# Side-chain changes in a minibinder against pyridoxamine 5'-phosphate oxidase

A loop aspartate that offers hydrogen bonds through both side chain and backbone distinguishes this site on pyridoxamine 5'-phosphate oxidase from Mycobacteriaceae. Nearby are two aromatic residues and a helix presenting valine, leucine and methionine. All structures and effects on binding described here are computed, not measured.

Target sequence: MMLQELDLLNRAEWMKLVRTASVGRLVFTAQALPAVHLVDFRWWRGDVVIRITDPAVLAATSRNRIVAFEADELDMDLQRGWSVTVVGHAQVITEVPDLMELSTLFSRPSVGGRCDYFVRIKTEKVTGRQLGRNQQSDSTFSATQFGDDQLDGTR

Starting binder, 66 residues: SEEEEIKELLEEKAEKFKKNPKAKKEFLKLVEKYGIKNPYSLSVVANHFLLKFALEEEEEEEEEEQ

Predicted starting complex, target first:
């Protein structure tokens, strides 16, 4: 049984979705333990760029280490949404023209942040999934939709 | 103005630039070379230069121990 066509997105599909979001989760190793932090991000030149304000997090993601990044947008009432996971090497962005472009793309400093840094996560392994993709296209008349009063009743 | 925004950035990071006059000189050269006018761009470029000098200090300390 294959789950890919129900849940998996091709590159063009997940790229469009990830561009609409600006917050995700960084997954990394700190002191041999898994860590998860919320981060701002933007899609940039085929990769994910996250904004790091904490020097300890920056240190844990420097030196070309492998990390994961996940972004999603879920509407559980409609059982719809998407999730994109990126695994790849993290590198601090150092080139001045790139820093200028990214600072324009993010447009303003982090909330409460005093030292923003940009870290690029290479899209070496990407998995995009969409909840309700087939159900959205076929689900208008599923067996679970018998009462129009429930749908038309705005309660 | 541009000069007021650069002054505010430098005041924010003044202690670190006082310790690294070469970094300050190089930062101001980059501001001029690239025409950096956006205050956030100024802050991010300054952060990068200060990070770079911190990493270089760590490498020098490791070499001296050997």
């Amino acid at each position: 049984m294959m789950l890919q066509e129900l849940d998996l997105l091709n590159r063009a599909e997940w790229m469009k979705l990830v561009r609409t979001a600006s917050v995700g989760r960084l997954v990394f190793t700190a002191q041999a333990l898994p860590a998860v932090h919320l981060v701002d991000f933007r899609w940039w030149r085929g990769d994910v760029v996250i904004r790091i304000t904490d020097p300890a997090v920056l240190a844990a993601t420097s030196r070309n280490r492998i990390v994961a990044f996940e972004a999603d947008e879920l509407d559980m009432d409609l059982q719809r949404g998407w999730s994109v996971t990126v695994v790849g090497h993290a590198q601090v962005i150092t080139e001045v023209p790139d820093l200028m472009e990214l600072s324009t793309l993010f447009s303003r400093p982090s909330v409460g942040g005093r030292c923003d840094y940009f870290v690029r996560i290479k899209t070496e392994k990407v998995t995009g999934r969409q909840l309700g993709r087939n159900q959205q296209s076929d689900s208008t008349f599923s067996a679970t939709q018998f009462g129009d009063d429930q749908l038309d009743g705005t309660r | 103005s541009e000069e007021e925004e650069i002054k505010e950035l430098l005041e924010e990071k003044a202690e670190k630039f006082k310790k690294n006059p070469k970094a300050k000189k190089e930062f101001l050269k980059l501001v001029e070379k690239y025409g950096i006018k956006n205050p956030y761009s100024l802050s991010v470029v300054a952060n990068h230069f200060l990070l770079k000098f911190a990493l270089e200090e760590e490498e020098e300390e490791e070499e001296e121990e050997q």

The aspartate is target Asp116, and the binder meets it with Tyr40 and Asn47 of its third helix. Binder Leu30, Tyr34 and Ile36 cover the target helix around Val96 and Met100. Each mutant is made from, and compared with, the best design so far, called the reference.

## 1. Isoleucine 6 to valine

The binder carrying isoleucine 6 to valine is predicted to match the reference in binding. Neither side chain at this first-helix position makes a lasting target contact, so removing one carbon probably changes little. Isoleucine stays.

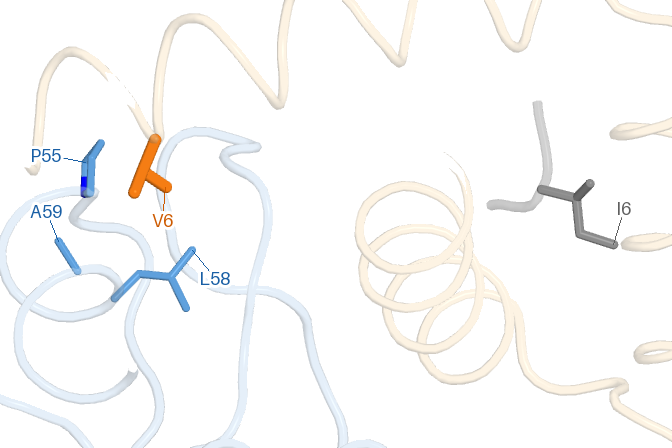
Isoleucine 6 to valine, with the old binder laid onto the new pose, the old side chain gray, the new one orange, and target Pro55, Leu58 and Ala59 blue. Here and below, any dashes link polar atoms that lie close in one sampled model; a bond that most other predictions lack is treated as absent in the text.

## 2. Mutations at positions 13, 44, 47 and 48

Lysine 13 to tyrosine, valine 44 to leucine, asparagine 47 to arginine and histidine 48 to asparagine: a worse predicted binder. Tyr13 has no steady partner, while Leu44 and Asn48 retain and extend the earlier packing. Arg47 hydrogen bonds to the backbone of target Arg114, whereas Asn47 uses that of Asp116.

Binder Tyr40 and Ser41 also lose their hydrogen bonds to target Arg51 and Ser103, respectively. The third helix may sit less well, but no single mutation can be blamed. None is kept.

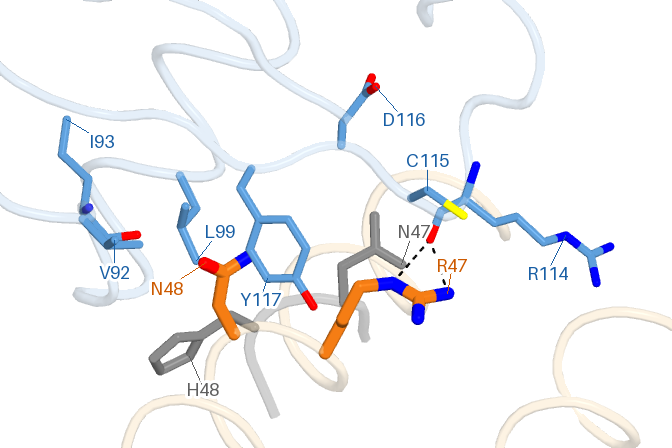
Histidine 48 to asparagine and asparagine 47 to arginine, with target Leu99, Arg114, Asp116 and Tyr117.

## 3. Mutations at positions 36, 40, 44 and 51

Together, isoleucine 36 to valine, tyrosine 40 to asparagine, valine 44 to phenylalanine and leucine 51 to isoleucine appear highly detrimental to predicted binding. In the reference, these positions span the interface from target Met100, past Phe118, to Tyr117. The mutant cannot be placed reliably, so its contacts are unknown. Losing the ring at 40 and crowding at 44 are both plausible causes. The reference stands.

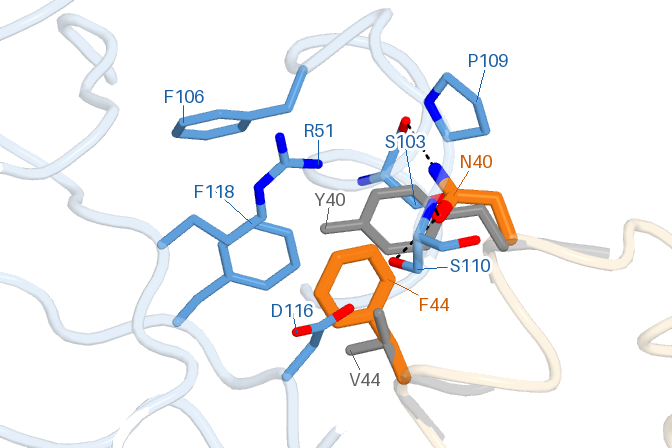
Tyrosine 40 to asparagine and valine 44 to phenylalanine, with target Arg51, Ser103, Pro109, Asp116 and Phe118.

## 4. Leucine 30 to lysine

On the predictions, leucine 30 to lysine is a gain for binding. Both side chains rest against target Val96 from the second helix, and lysine may do so with its carbon chain while leaving its charge in water. Elsewhere, target Arg114 gains a salt bridge from binder Glu12 and a hydrogen bond to its backbone from binder Lys13. These may explain the gain, although their link to position 30 is unclear. This mutant becomes the reference.

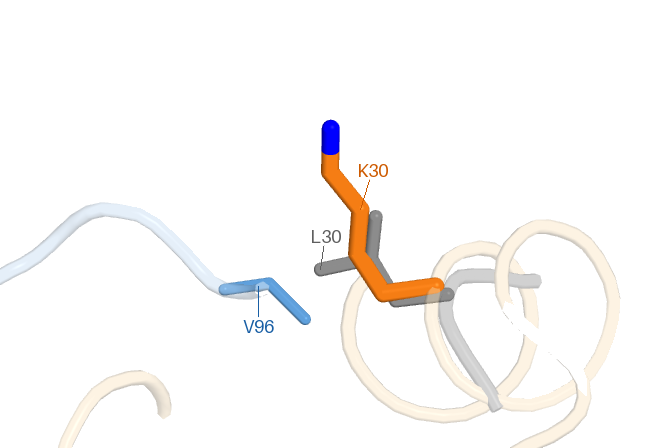
Leucine 30 to lysine, with target Val96.

## 5. Serine 41 to alanine

With serine 41 to alanine, predicted binding stays about level. The serine hydrogen bonds to target Ser103, whereas alanine only grazes Ser103 and Met100. The bond seems to add little, perhaps because water is an equally good partner. Serine is retained.

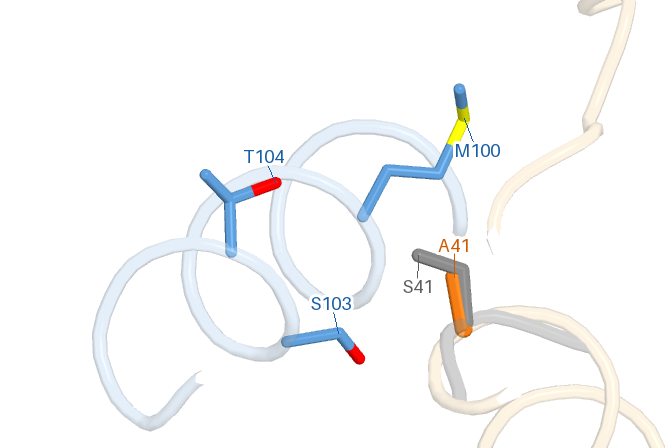
Serine 41 to alanine, with target Met100, Ser103 and Thr104.

## 6. Isoleucine 6 to methionine

The binder carrying isoleucine 6 to methionine underperforms the reference in modelled binding. In the current reference, Ile6 lies against target Pro109. Methionine instead meets target Pro55, Leu58 and Ala59 in a shifted pose. Binder Glu2 gains a salt bridge to target Arg65, but Glu12 loses its bridge to Arg114, and binder Glu3 approaches the like charge of target Asp54. The longer side chain may favor a poorer placement, and it is not kept.

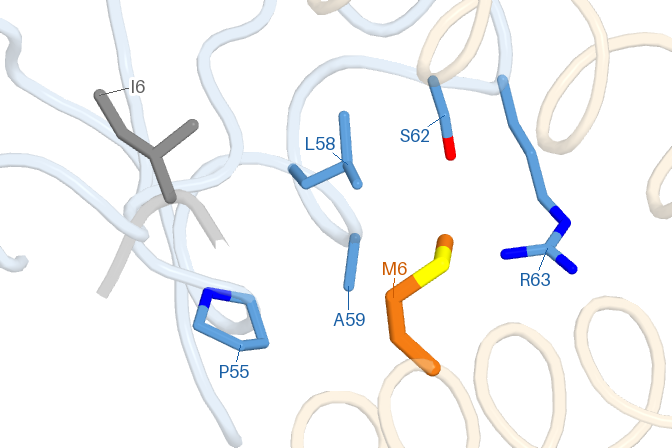
Isoleucine 6 to methionine, with the old binder laid onto the new pose near target Pro55, Leu58 and Ala59.

## 7. Tyrosine 40 to glutamine

Tyrosine 40 to glutamine: a far worse binder by prediction. The tyrosine hydrogen bonds to target Arg51 and Asp116 and nestles among Ser103, Ser107, Arg108, Pro109 and Phe118. Glutamine reaches only Ser103, and the binder's first helix also loses contacts. A flexible amide apparently cannot replace a ring that both fills this space and positions a hydroxyl. Tyrosine stays.

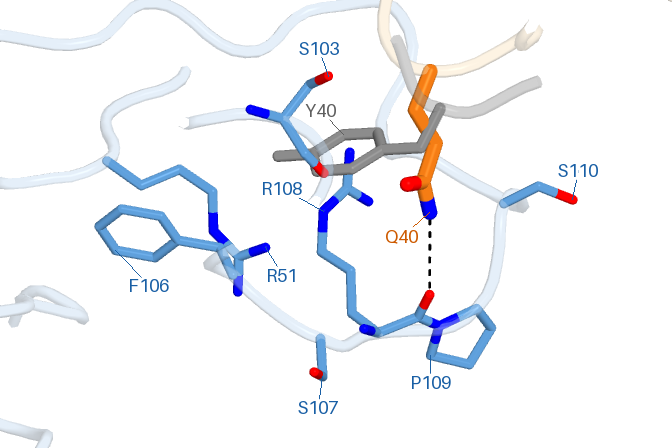
Tyrosine 40 to glutamine, with target Arg51, Ser103, Ser107, Arg108 and Pro109.

## 8. Tyrosine 34 to phenylalanine

Tyrosine 34 to phenylalanine appears inconsequential for computed binding. Both rings cover target Val96, Pro97 and Met100, suggesting that this nonpolar patch has little use for the hydroxyl. The reference is unchanged.

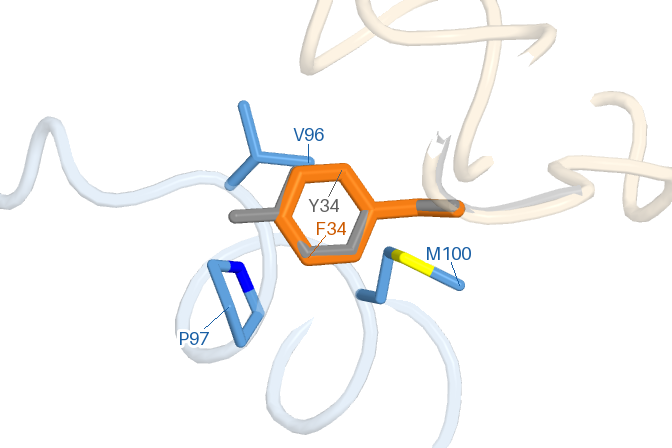
Tyrosine 34 to phenylalanine, with target Val96, Pro97 and Met100.

## 9. Mutations at positions 13, 24, 41 and 48

As modelled, lysine 13 to glutamine, lysine 24 to arginine, serine 41 to alanine and histidine 48 to valine are together about neutral for binding. Gln13 and Ala41 give up hydrogen bonds to target Arg114 and Ser103, and position 24 remains off the interface. Val48 takes over the histidine's contacts with target Thr94 and Leu99. Binder Leu51 gains target Leu58 while the first helix leaves Pro109, so opposing effects may cancel. The set is not carried forward.

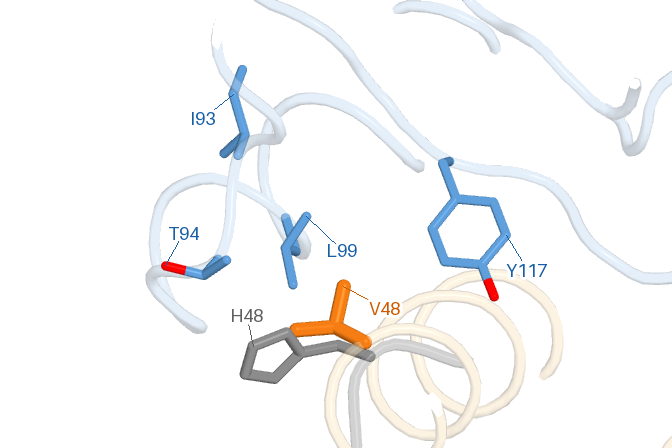
Histidine 48 to valine, with target Ile93, Thr94, Leu99 and Tyr117.

## 10. Lysine 16 to arginine

After lysine 16 to arginine, expected binding holds roughly steady. Either residue merely brushes target Cys115 from the first helix, and the charge is conserved, which probably explains the indifference. Lysine remains.

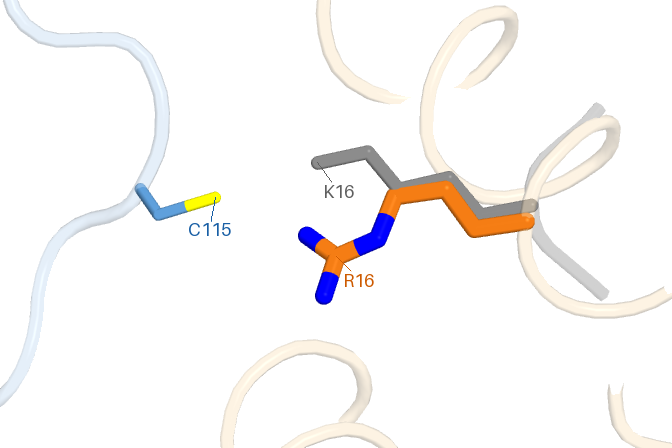
Lysine 16 to arginine, with target Cys115.

## 11. Histidine 48 to glutamate

The binder carrying histidine 48 to glutamate falls far below the reference in predicted binding. Glutamate still touches target Thr94 and Leu99, but binder Ile6 and Leu9 lose their packing on the target loop. A likely cost is the partial removal of a carboxylate from water, beside a leucine and with no salt bridge in return. The mutation is discarded.

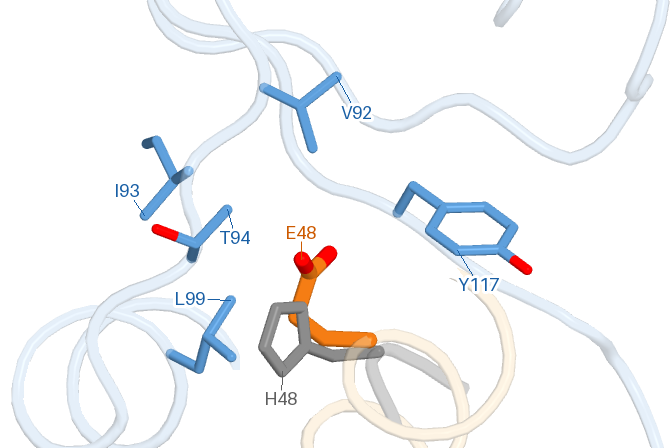
Histidine 48 to glutamate, with target Val92, Ile93, Thr94, Leu99 and Tyr117.

## 12. Tyrosine 40 to aspartate

Tyrosine 40 to aspartate: a much weaker predicted binder. No dependable pose emerges. Aspartate is presumably too short to reproduce the ring's packing on target Pro109 and Phe118, and it would bring negative charge toward Asp116. The reference stands.

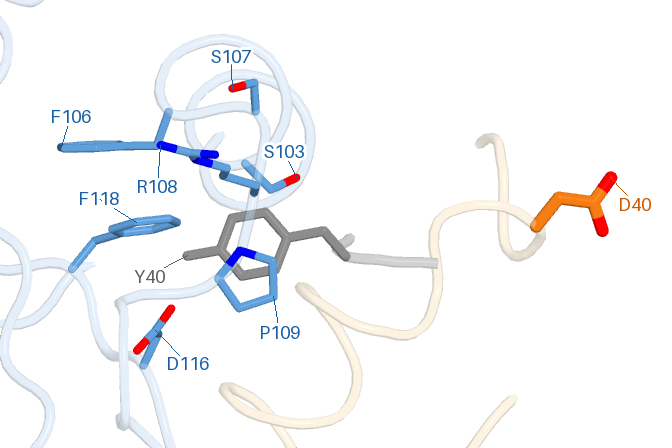
Tyrosine 40 to aspartate, laid onto the reference pose among target Ser103, Pro109, Asp116 and Phe118.

## 13. Tyrosine 40 to lysine

Tyrosine 40 to lysine appears severely detrimental to modelled binding. Lysine could in principle pair with target Asp116, yet the binder's placement is again uncertain. With neutral, acidic and basic replacements all faring badly, tyrosine's shape and hydrogen bonding probably matter more than charge. Tyrosine is kept.

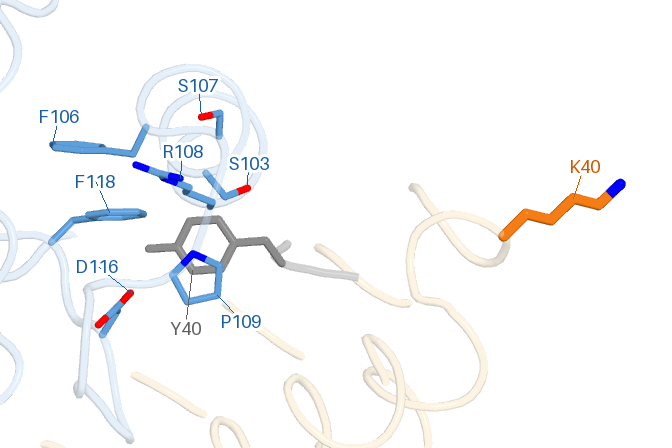
Tyrosine 40 to lysine, laid onto the reference pose among target Ser103, Pro109, Asp116 and Phe118.

## 14. Lysine 13 to glutamate

By the calculations, lysine 13 to glutamate is a loss for binding. The hydrogen bond to the backbone of target Arg114 disappears, along with packing by binder Ile6 and Leu9, and glutamate forms no steady salt bridge with that arginine. Mutant 9 loses the same bond without net cost, so the charge reversal, next to binder Glu12, may contribute. Lysine stays.

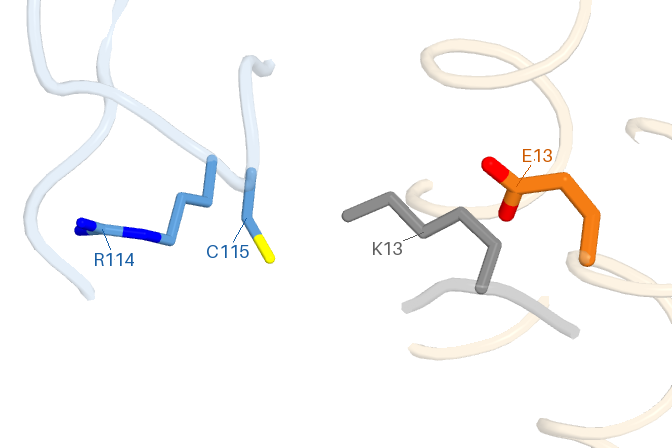
Lysine 13 to glutamate, with target Arg114 and Cys115.

## 15. Mutations at positions 20, 24, 48 and 53

With asparagine 20 to leucine, lysine 24 to arginine, histidine 48 to valine and phenylalanine 53 to tyrosine, predicted binding goes up. Only position 48 steadily contacts the target, at Thr94 and Leu99 as before, and binder Leu9 loses target Pro109. Valine may suit the leucine surface, but Val48 and Arg24 also occur in the neutral mutant 9. The contacts do not explain the gain, and no one mutation can be credited. All four enter the reference.

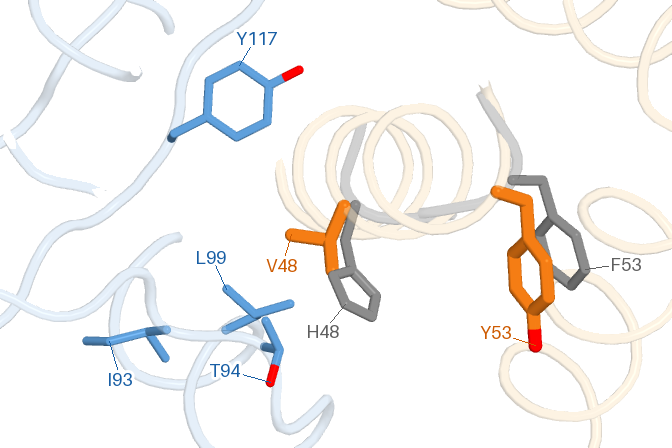
Histidine 48 to valine and phenylalanine 53 to tyrosine, with target Ile93, Thr94, Leu99 and Tyr117.

## 16. Mutations at positions 2, 40, 47 and 49

The binder carrying glutamate 2 to tyrosine, tyrosine 40 to aspartate, asparagine 47 to serine and phenylalanine 49 to valine is predicted to bind far less well than the reference. Beforehand, Glu2 skims target Arg108, Asn47 bonds to the Asp116 backbone and Phe49 leans on Val96. The mutant has no reliable pose. Aspartate at 40 is very damaging alone in mutant 12 and could suffice here, leaving the other effects unresolved. None is kept.

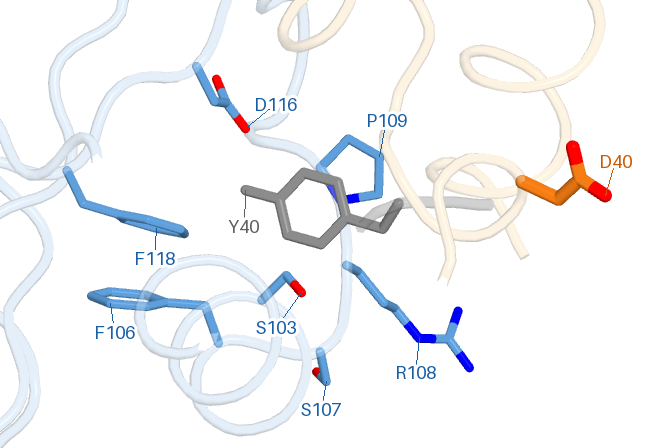
Tyrosine 40 to aspartate, with the mutant laid onto the reference pose near target Arg108, Pro109, Asp116 and Phe118.

## The final design and what the target favors

Mutant 15 is the best design, with predicted binding far better than the start and a confidently modelled interface. It carries asparagine 20 to leucine, lysine 24 to arginine, leucine 30 to lysine, histidine 48 to valine and phenylalanine 53 to tyrosine.

Final sequence: SEEEEIKELLEEKAEKFKKLPKARKEFLKKVEKYGIKNPYSLSVVANVFLLKYALEEEEEEEEEEQ

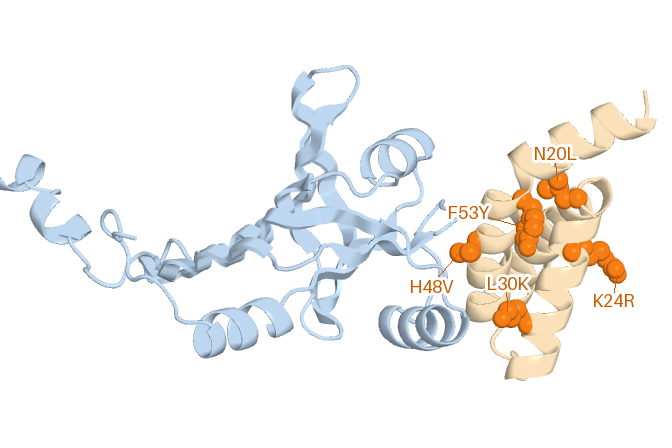
The final complex, with the target pale blue, the binder pale orange and side chains that differ from the start as orange spheres.

Above all, the predictions favor tyrosine at binder position 40, packed against target Pro109 and Phe118 and hydrogen bonded to Arg51 and Asp116. They also favor largely nonpolar cover for target Thr94, Val96, Leu99 and Met100: either tyrosine or phenylalanine at binder position 34, alongside Ile36, Phe49 and valines at 44, 45 and 48. Lysine is preferred to leucine at 30. Along the target loop, binder Asn47 holds the Asp116 backbone, while Glu12 and Lys13 engage Arg114. Several of these roles rest on modelled contacts alone.

The hydroxyl at binder position 41 seems dispensable, and 16 accepts lysine or arginine. The predictions disfavor glutamine or a charged residue in place of Tyr40, glutamate at 48 and, less severely, glutamate at 13 or methionine at 6.